# An antibody Fv against Gp6

The target was the Gp6 protein from Bacillaceae.

Target sequence: MEELLTELKSRLRITWDDENKELERIIKRGKSYFLKLTGKAFSFSLDEWETELLLERCRYVYNNAADEFELNFRDELQRLILTVALEKRKENGEQTDTGLAE

Starting Fv, with each chain numbered sequentially: VH: QVQLVQSGPEVKKPGASVKVSCKASGYTFTNFGISWVRQAPGQGLEWLGWINPLTGVANYAQKFQGRVTMTTDTSTSTASMELRSLRSDDTAVYYCARPVFNTFLLRLLSEEEWGNPWGQGTLVTVSS VL: DIQMTQSPVSLSASVGDRVTITCRASQSVDNDLNWYQQKPGRAPKLLIYYASKLGTGGPSRFSGRGSETEFSLTISSLQPEDFATYYCQQDFSGRWTFGQGTKLEIK

A model of the two together, with the target as the first chain:
């Protein structure tokens, strides 16, 4: 949480602490969004590309543009879903190219 | 029109397994997860877990971790829940339920897809 | 997991009464709280979602309020068909937790 909050504040150019609770709430809702979208609980380490999607969603929500996030990132979100689906198939011993391709 | 229809009642002995199925209709099956909830006689509602049909990934309540398996078959729009190592206190009505909100990004849901349908319930009786 | 504590466990009331049922979460669930009505032998029915929004076709005498950890369901003028068991349920992370239920009976 603290690393994500620091990174989000940096991207929003927020140097004050008055909004930390609201920003943490936005991050928690973002984690919930991706868990519901994929079924996978990501760690959201700063070096993972799903963390970029989380932080972008947080930025859109902070700027009252939540409706635009899904439109602008549709392809990336579909790719994330496909990645999780292919990981699950590998765990089940299914090693084919019949996954959710575009 | 949105419906979840479950398989019929089961009678099992302790130590056995049971598989309950849930067939969905009236909406795009992969747009929503499926949760499983049970209710023992005279008791409250207890969540077992949910599965995302797009990814096949399931999440289980801690109490059932290791004893429950949830799967989906998108070609038949069917979710299944298997509970293993049954005990008499697993006697309950088992429900499948769909959340209000979809698991995939749709800007518009039809009015017919909107809702929170529950299956009719499946009585599982575990007795020696 | 997030625990949901419902109060009261049971309640006796008369037709026309105003009743309020409360639900407390062990940690914030934001607004992701639903209320269900269940009659004997039937599956639960969604009444309120997102803490305060009335489910499709739900009677306007039902209202929900609250956020974060404290929530309530109010029936403004109790009708004969409202005698049932009521459950709160959180869906913050897709992991559902139910309150223990409130049985509403005819006085």
């Amino acid at each position: 949480m603290e690393e994500l909050l620091t990174e989000l504040k940096s991207r929003l150019r927020i140097t004050w602490d008055d909004e930390n609770k609201e920003l943490e709430r936005i991050i928690k809702r973002g984690k919930s969004y991706f868990l519901k979208l994929t079924g996978k609980a990501f760690s959201f380490s700063l070096d993972e590309w799903e963390t970029e999607l989380l932080l972008e969603r947080c930025r859109y929500v902070y700027n009252n543009a939540a409706d635009e996030f899904e439109l602008n990132f549709r392809d990336e979100l579909q790719r994330l879903i496909l990645t999780v689906a292919l990981e699950k198939r590998k765990e089940n011993g299914e090693q084919t190219d019949t996954g959710l391709a575009e | 029109q949105v419906q979840l229809v479950q398989s019929g009642p089961e009678v099992k002995k302790p130590g056995a397994s049971v598989k309950v199925s849930c067939k969905a209709s009236g909406y795009t099956f992969t747009n929503f997860g499926i949760s499983w909830v049970r209710q023992a006689p005279g008791q409250g509602l207890e969540w077992l877990g949910w599965i995302n049909p797009l990814t096949g990934v399931a999440n289980y309540a801690q109490k059932f971790q290791g004893r429950v398996t949830m799967t989906t078959d998108t070609s038949t729009s069917t979710a299944s829940m298997e509970l293993r190592s049954l005990r008499s206190d697993d006697t309950a009505v088992y429900y499948c339920a769909r959340p209000v909100f979809n698991t995939f990004l749709l800007r518009l849901l039809s009015e017919e897809e909107w809702g929170n349908p529950w299956g009719q319930g499946t009585l599982v009786t575990v007795s020696s | 997991d997030i625990q949901m504590t419902q109060s009261p466990v049971s309640l006796s009331a008369s037709v026309g009464d105003r009743v309020t049922i409360t639900c407390r979460a062990s940690q914030s669930v934001d607004n992701d709280l639903n209320w269900y009505q269940q009659k004997p032998g039937r599956a639960p029915k969604l009444l309120i979602y997102y803490a305060s929004k009335l489910g499709t076709g739900g009677p306007s005498r039902f209202s929900g309020r609250g956020s974060e950890t404290e929530f309530s369901l109010t029936i403004s003028s109790l009708q004969p068909e409202d005698f049932a068991t009521y459950y709160c349920q959180q869906d913050f992370s897709g992991r559902w937790t139910f309150g223990q239920g409130t049985k509403l009976e005819i006085k």

All structures and binding effects here are model predictions, and experiments might show something different.

## The heavy-chain loops

In step 1, the binder bearing heavy-chain T55->I was predicted to underperform the baseline, the starting Fv, by a wide margin. T55, in CDR-H2, had hydrogen-bonded to the backbone of target T38 and packed against target T38, I81, V84 and A85. The variant could not be placed on Gp6 with confidence. Isoleucine is larger and has no hydroxyl, so the site may need a small polar group despite its greasy surroundings.

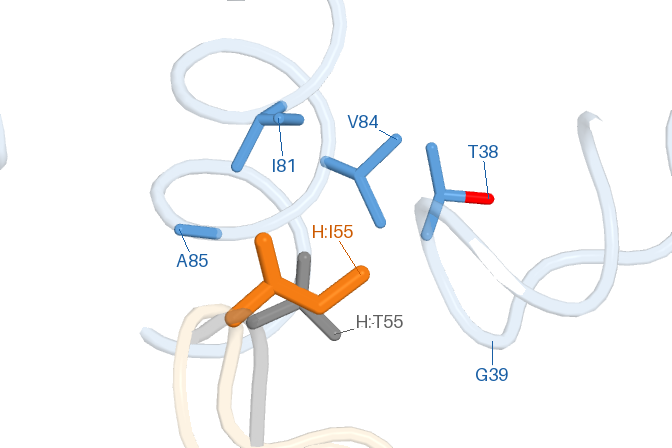
Heavy-chain T55->I, laid onto the earlier pose near target T38, I81, V84 and A85, with the old side chain gray, the new one orange and target residues blue. Each close-up shows one of several predicted models, with close polar atoms joined by dashes; the text counts only contacts that most of the models share.

Step 2 introduced heavy-chain F104->N in CDR-H3, and the predicted verdict for binding was essentially no change. The phenylalanine had rested against target Q78 and I81, whereas the asparagine made no lasting contact. That ring apparently contributed little, although the swap was not kept.

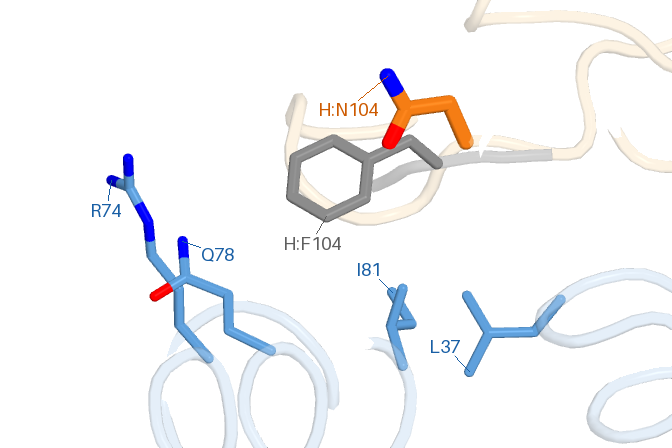
Heavy-chain F104->N with target L37, R74, Q78 and I81.

## CDR-H3 and the light-chain loops

Step 3 combined heavy-chain T103->P and L105->V with light-chain F92->Y, which, according to the prediction, made the binder far worse at holding the target. P103 packed against target Y33 and K36, where threonine had only grazed K36 and L37. The shorter V105 nearly lost touch with target E70. In CDR-L3, Y92 kept a backbone hydrogen bond to target S32 but gave up the packing on K28 and R29. The lost packing may have outweighed the gain, but no single swap could be blamed.

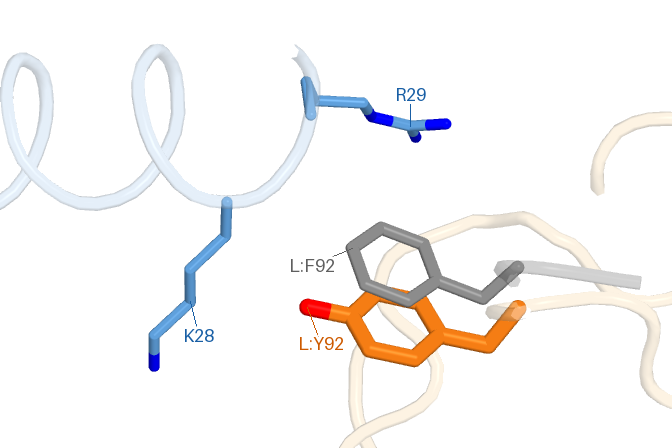
Light-chain F92->Y with target K28 and R29.

In step 4, light-chain D32->Q greatly weakened predicted binding. This CDR-L1 aspartate had formed salt bridges with target R29 and K36, and without it no reliable pose emerged. Glutamine can make hydrogen bonds, but it is longer and neutral, so it was probably a poor partner for two positive charges.

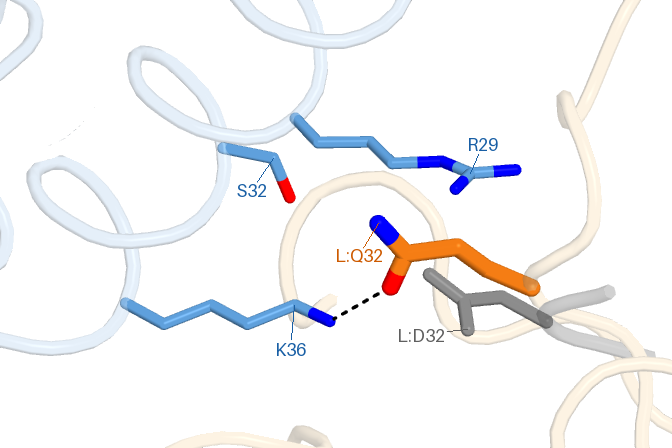
Light-chain D32->Q with target R29, S32 and K36.

For step 5, the model said that heavy-chain L105->T left the interface about as strong as before. Leucine had packed against target E70, and threonine touched both E70 and Y33. A smaller, more polar side chain thus seemed acceptable in this version of CDR-H3. The baseline retained leucine.

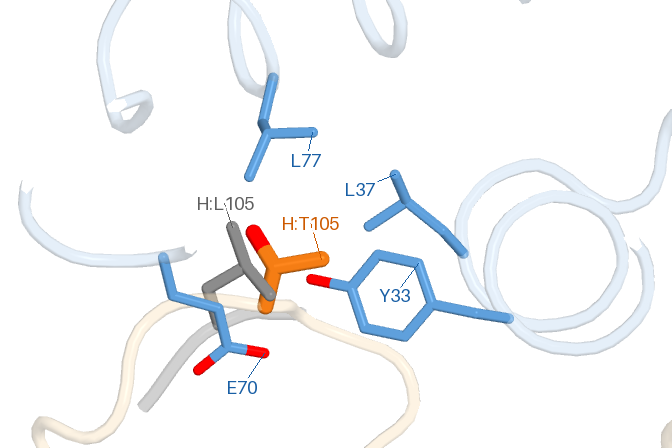
Heavy-chain L105->T with target Y33, L37, E70 and L77.

With light-chain D30->G, D32->Q and F92->Y together in step 6, the target was expected to be held far more weakly. D30 had paired with target R25 and R29, D32 with R29 and K36, and F92 had lain against K28 and R29. The variant had no trustworthy pose. Stripping two negative charges from opposite a basic patch was a plausible cause, but D32->Q alone had been very damaging, so the cost of losing D30 remained unknown.

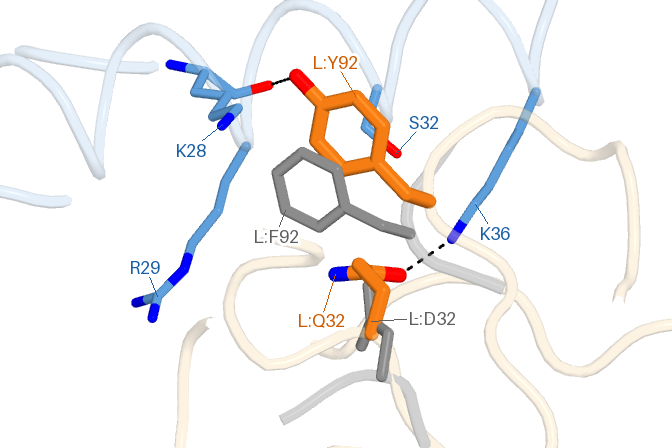
Light-chain F92->Y and D32->Q with target K28, R29, S32 and K36.

In step 7, the binder bearing heavy-chain P99->T, F104->N and G115->T was predicted to outperform the baseline, and it became the new baseline. Positions 99 and 115 had no stable target contact before or after, and N104 again gave up the packing on target Q78 and I81, so these contacts did not explain the gain. Since F104->N alone had been neutral, the other swaps, or the combination, may have acted through the shape of CDR-H3. Exchanging proline or glycine changes which conformations a backbone can adopt.

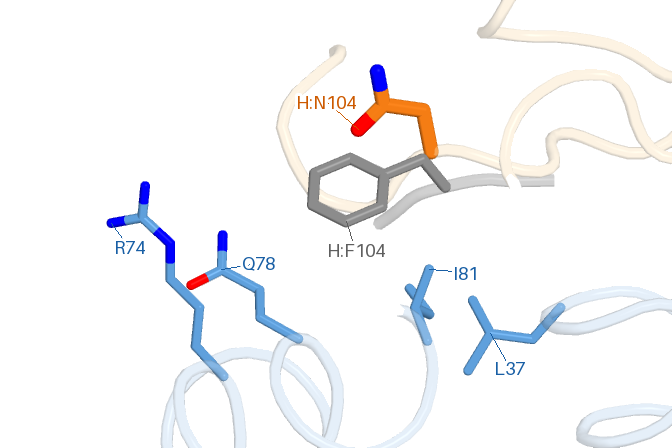
Heavy-chain F104->N with target L37, R74, Q78 and I81.

## CDR-L3 and CDR-H2

Step 8 introduced light-chain F92->Y by itself, and the computed verdict was impaired binding. In this baseline, phenylalanine packed against target K28, R29 and S32. Tyrosine packed only on R29, with a backbone hydrogen bond to S32. Lysine and arginine have long hydrocarbon stems on which a ring can rest, and the added hydroxyl may have disturbed that fit.

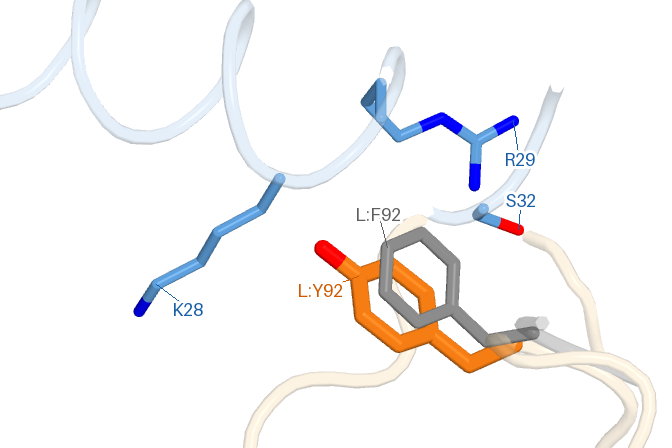
Light-chain F92->Y with target K28, R29 and S32.

According to the prediction for step 9, light-chain D91->W made the binder worse at holding the target. The backbone hydrogen bond between D91 and target K36 gave way to packing against that lysine. Tryptophan's bulk may have shifted the loop, and the swap also removed a negative charge near K36.

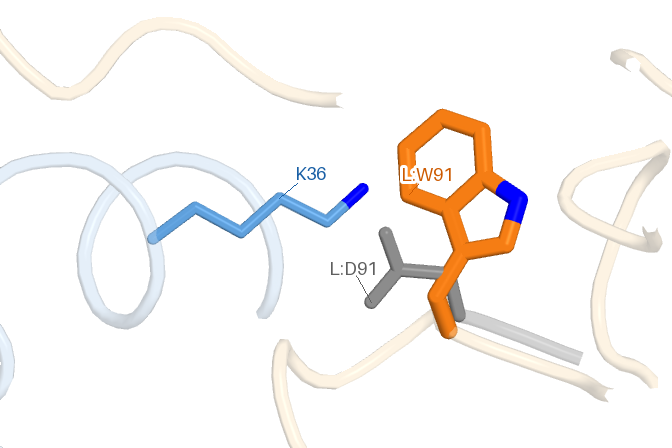
Light-chain D91->W with target K36.

In step 10, heavy-chain T55->N with light-chain F92->G and S93->N sharply weakened predicted binding. T55 had bonded to target T38 and packed on T38, V84 and A85, F92 had covered target K28, R29 and S32, and S93 had merely brushed target L35. The model found no dependable arrangement for the variant. Two well-connected residues changed at once, and either loss might have been enough.

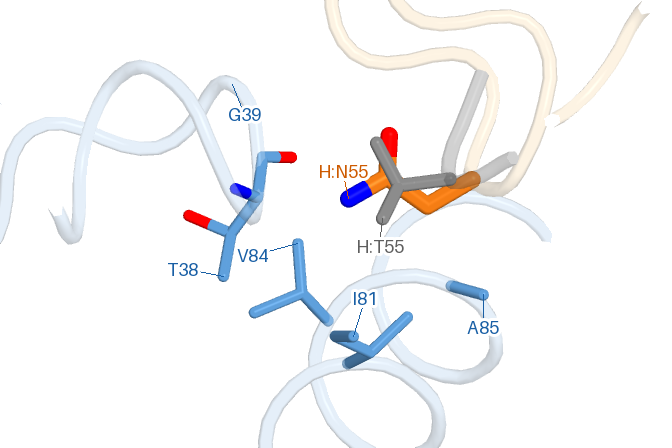
Heavy-chain T55->N, laid onto the earlier pose near target T38, I81, V84 and A85.

For step 11, the model said that heavy-chain T55->S and V57->P with light-chain S93->I severely weakened the interface. Again the binder's position was uncertain, so no new contacts could be read. Serine kept threonine's hydroxyl but lacked its methyl group for packing. Proline replaced a valine that had rested on target G39 and K88 and could have bent CDR-H2, while isoleucine added bulk near target L35. These possible causes could not be separated.

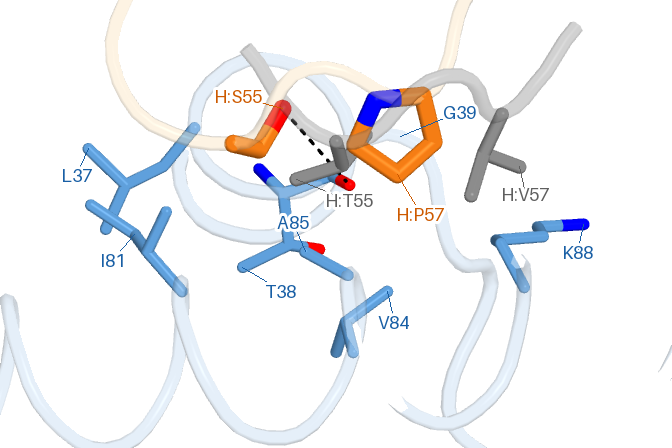
Heavy-chain T55->S and V57->P with target T38, G39, V84, A85 and K88.

## The loops around target K36

With heavy-chain N102->P in step 12, the target was expected to be held more tightly, and the swap joined the baseline. Asparagine had made no persistent contact, and proline only grazed target K36, which seemed too little to explain the gain. Proline restricts the backbone and may have steadied CDR-H3 in a shape suited to the target.

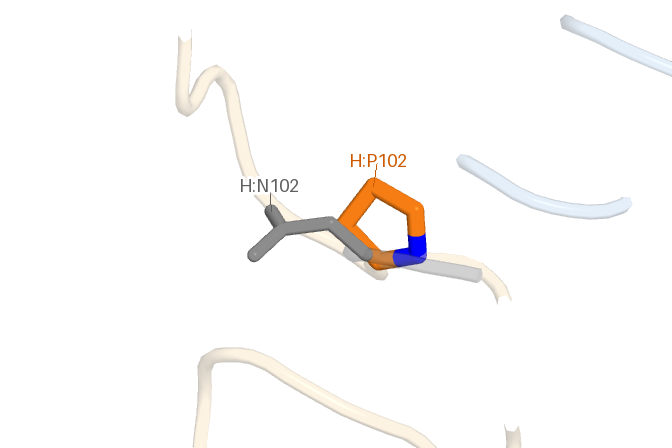
Heavy-chain N102->P, with no target residue close enough to be drawn.

In step 13, the binder bearing light-chain F92->Y was predicted to underperform this updated baseline. Tyrosine kept the backbone hydrogen bond to target S32 and added one to K36, but lost the packing on K28, R29 and S32. As in step 8, a new hydrogen bond apparently did not compensate for a less well seated ring.

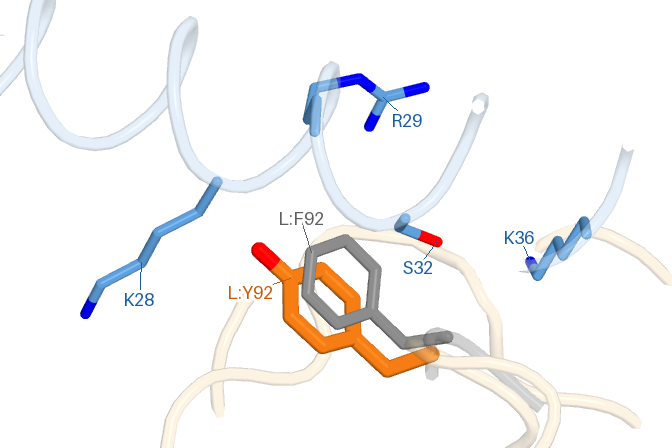
Light-chain F92->Y with target K28, R29, S32 and K36.

Step 14 introduced heavy-chain T103->L, and the predicted verdict was weaker binding. Threonine had lightly touched target K36 and L37, and leucine only skimmed K36. Nearby, heavy-chain L105 lost its packing on target R74 and gained packing on I81. The larger side chain added no useful contact of its own and may instead have displaced the loop.

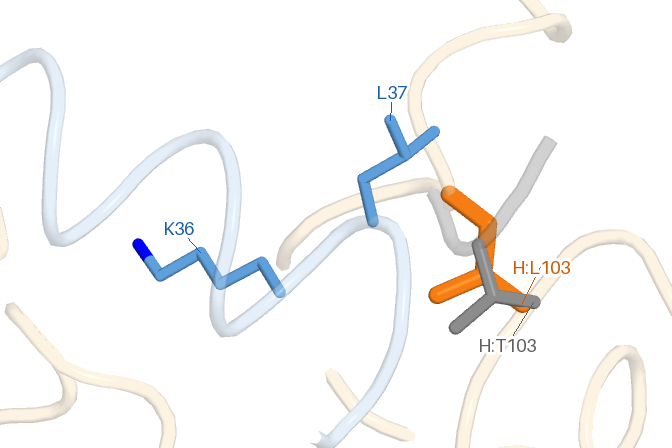
Heavy-chain T103->L with target K36 and L37.

According to the prediction for step 15, heavy-chain W50->F, T55->N and G56->D together made the binder far worse at holding the target. F50 stayed on target G39 but packed on L35 instead of K36. N55 kept the hydrogen bond to target T38, while its packing moved from T38 and V84 to I81, with A85 retained. D56 made a salt bridge and a backbone hydrogen bond to target K88, which glycine had scarcely reached.

The effects spread further. Heavy-chain V57 gained packing on target V84, but heavy-chain N52 lost its packing on target T38 and heavy-chain F101 lost its packing on target K36. The salt bridge to K36 passed from light-chain D32 to D91. Disruption around K36 and T38 may have cost more than the new bonds supplied, though no swap was isolated.

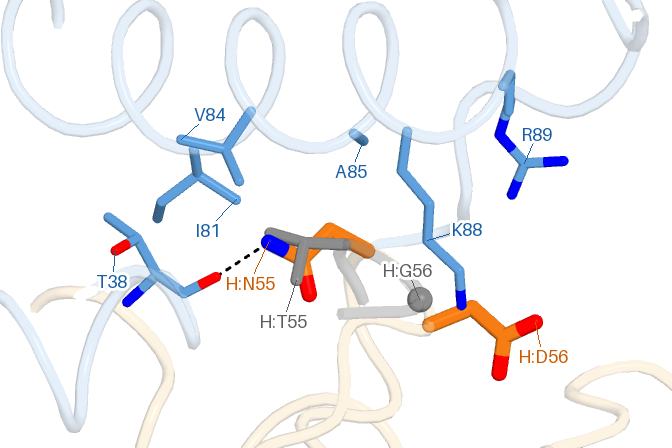
Heavy-chain T55->N and G56->D with target T38, I81, V84, A85 and K88.

## What Gp6 asks of a binder

The best design came from step 12 and carried heavy-chain P99->T, N102->P, F104->N and G115->T. It was predicted to bind far better than the starting Fv, with a confidently modelled interface.

Final sequence: VH: QVQLVQSGPEVKKPGASVKVSCKASGYTFTNFGISWVRQAPGQGLEWLGWINPLTGVANYAQKFQGRVTMTTDTSTSTASMELRSLRSDDTAVYYCARTVFPTNLLRLLSEEEWTNPWGQGTLVTVSS VL: DIQMTQSPVSLSASVGDRVTITCRASQSVDNDLNWYQQKPGRAPKLLIYYASKLGTGGPSRFSGRGSETEFSLTISSLQPEDFATYYCQQDFSGRWTFGQGTKLEIK

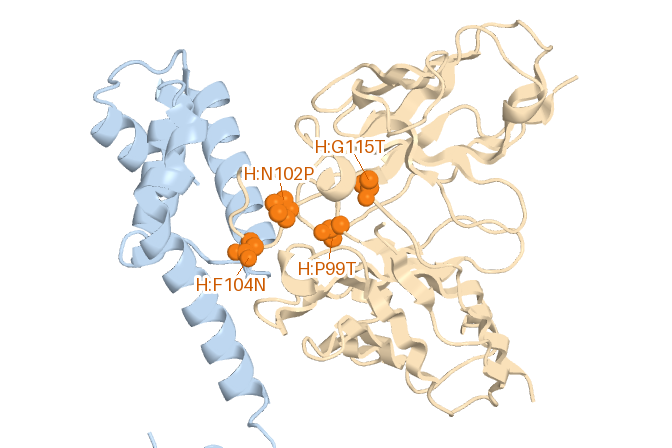
The final complex, with the target pale blue, the binder pale orange and side chains that differ from the start shown as orange spheres.

The predictions favored acidic side chains opposite the target's basic helix. In the final model, light-chain D30 paired with target R25 and R29, framework E68 of the same chain with R25, and light-chain D32 with K36. Of these, only D32 was tested alone. Light-chain D91 was preferred to tryptophan beside target K36, and light-chain F92 to tyrosine over target K28, R29 and S32.

Around target T38 and G39, the predictions favored the original CDR-H2. Heavy-chain T55 offered a compact side chain that could both hydrogen-bond and pack, and every variant replacing it fared far worse, though only isoleucine was tried alone. Heavy-chain N52 and N59 bonded to the target backbone, while heavy-chain W50, L54 and V57 supplied nonpolar packing.

The predicted gains came from CDR-H3 positions that ended with little direct contact, plausibly through loop shape. In the final loop, heavy-chain F101 packed on target K36, heavy-chain L105 lay against target L37, E70, R74, L77 and Q78, and heavy-chain R107 bonded to the backbone of target D67. Overall, the predictions favored proline at heavy-chain 102 and argued against neutralizing light-chain D32, adding bulk at heavy-chain 55 or 103 or light-chain 91, and trading established packing for extra polar bonds.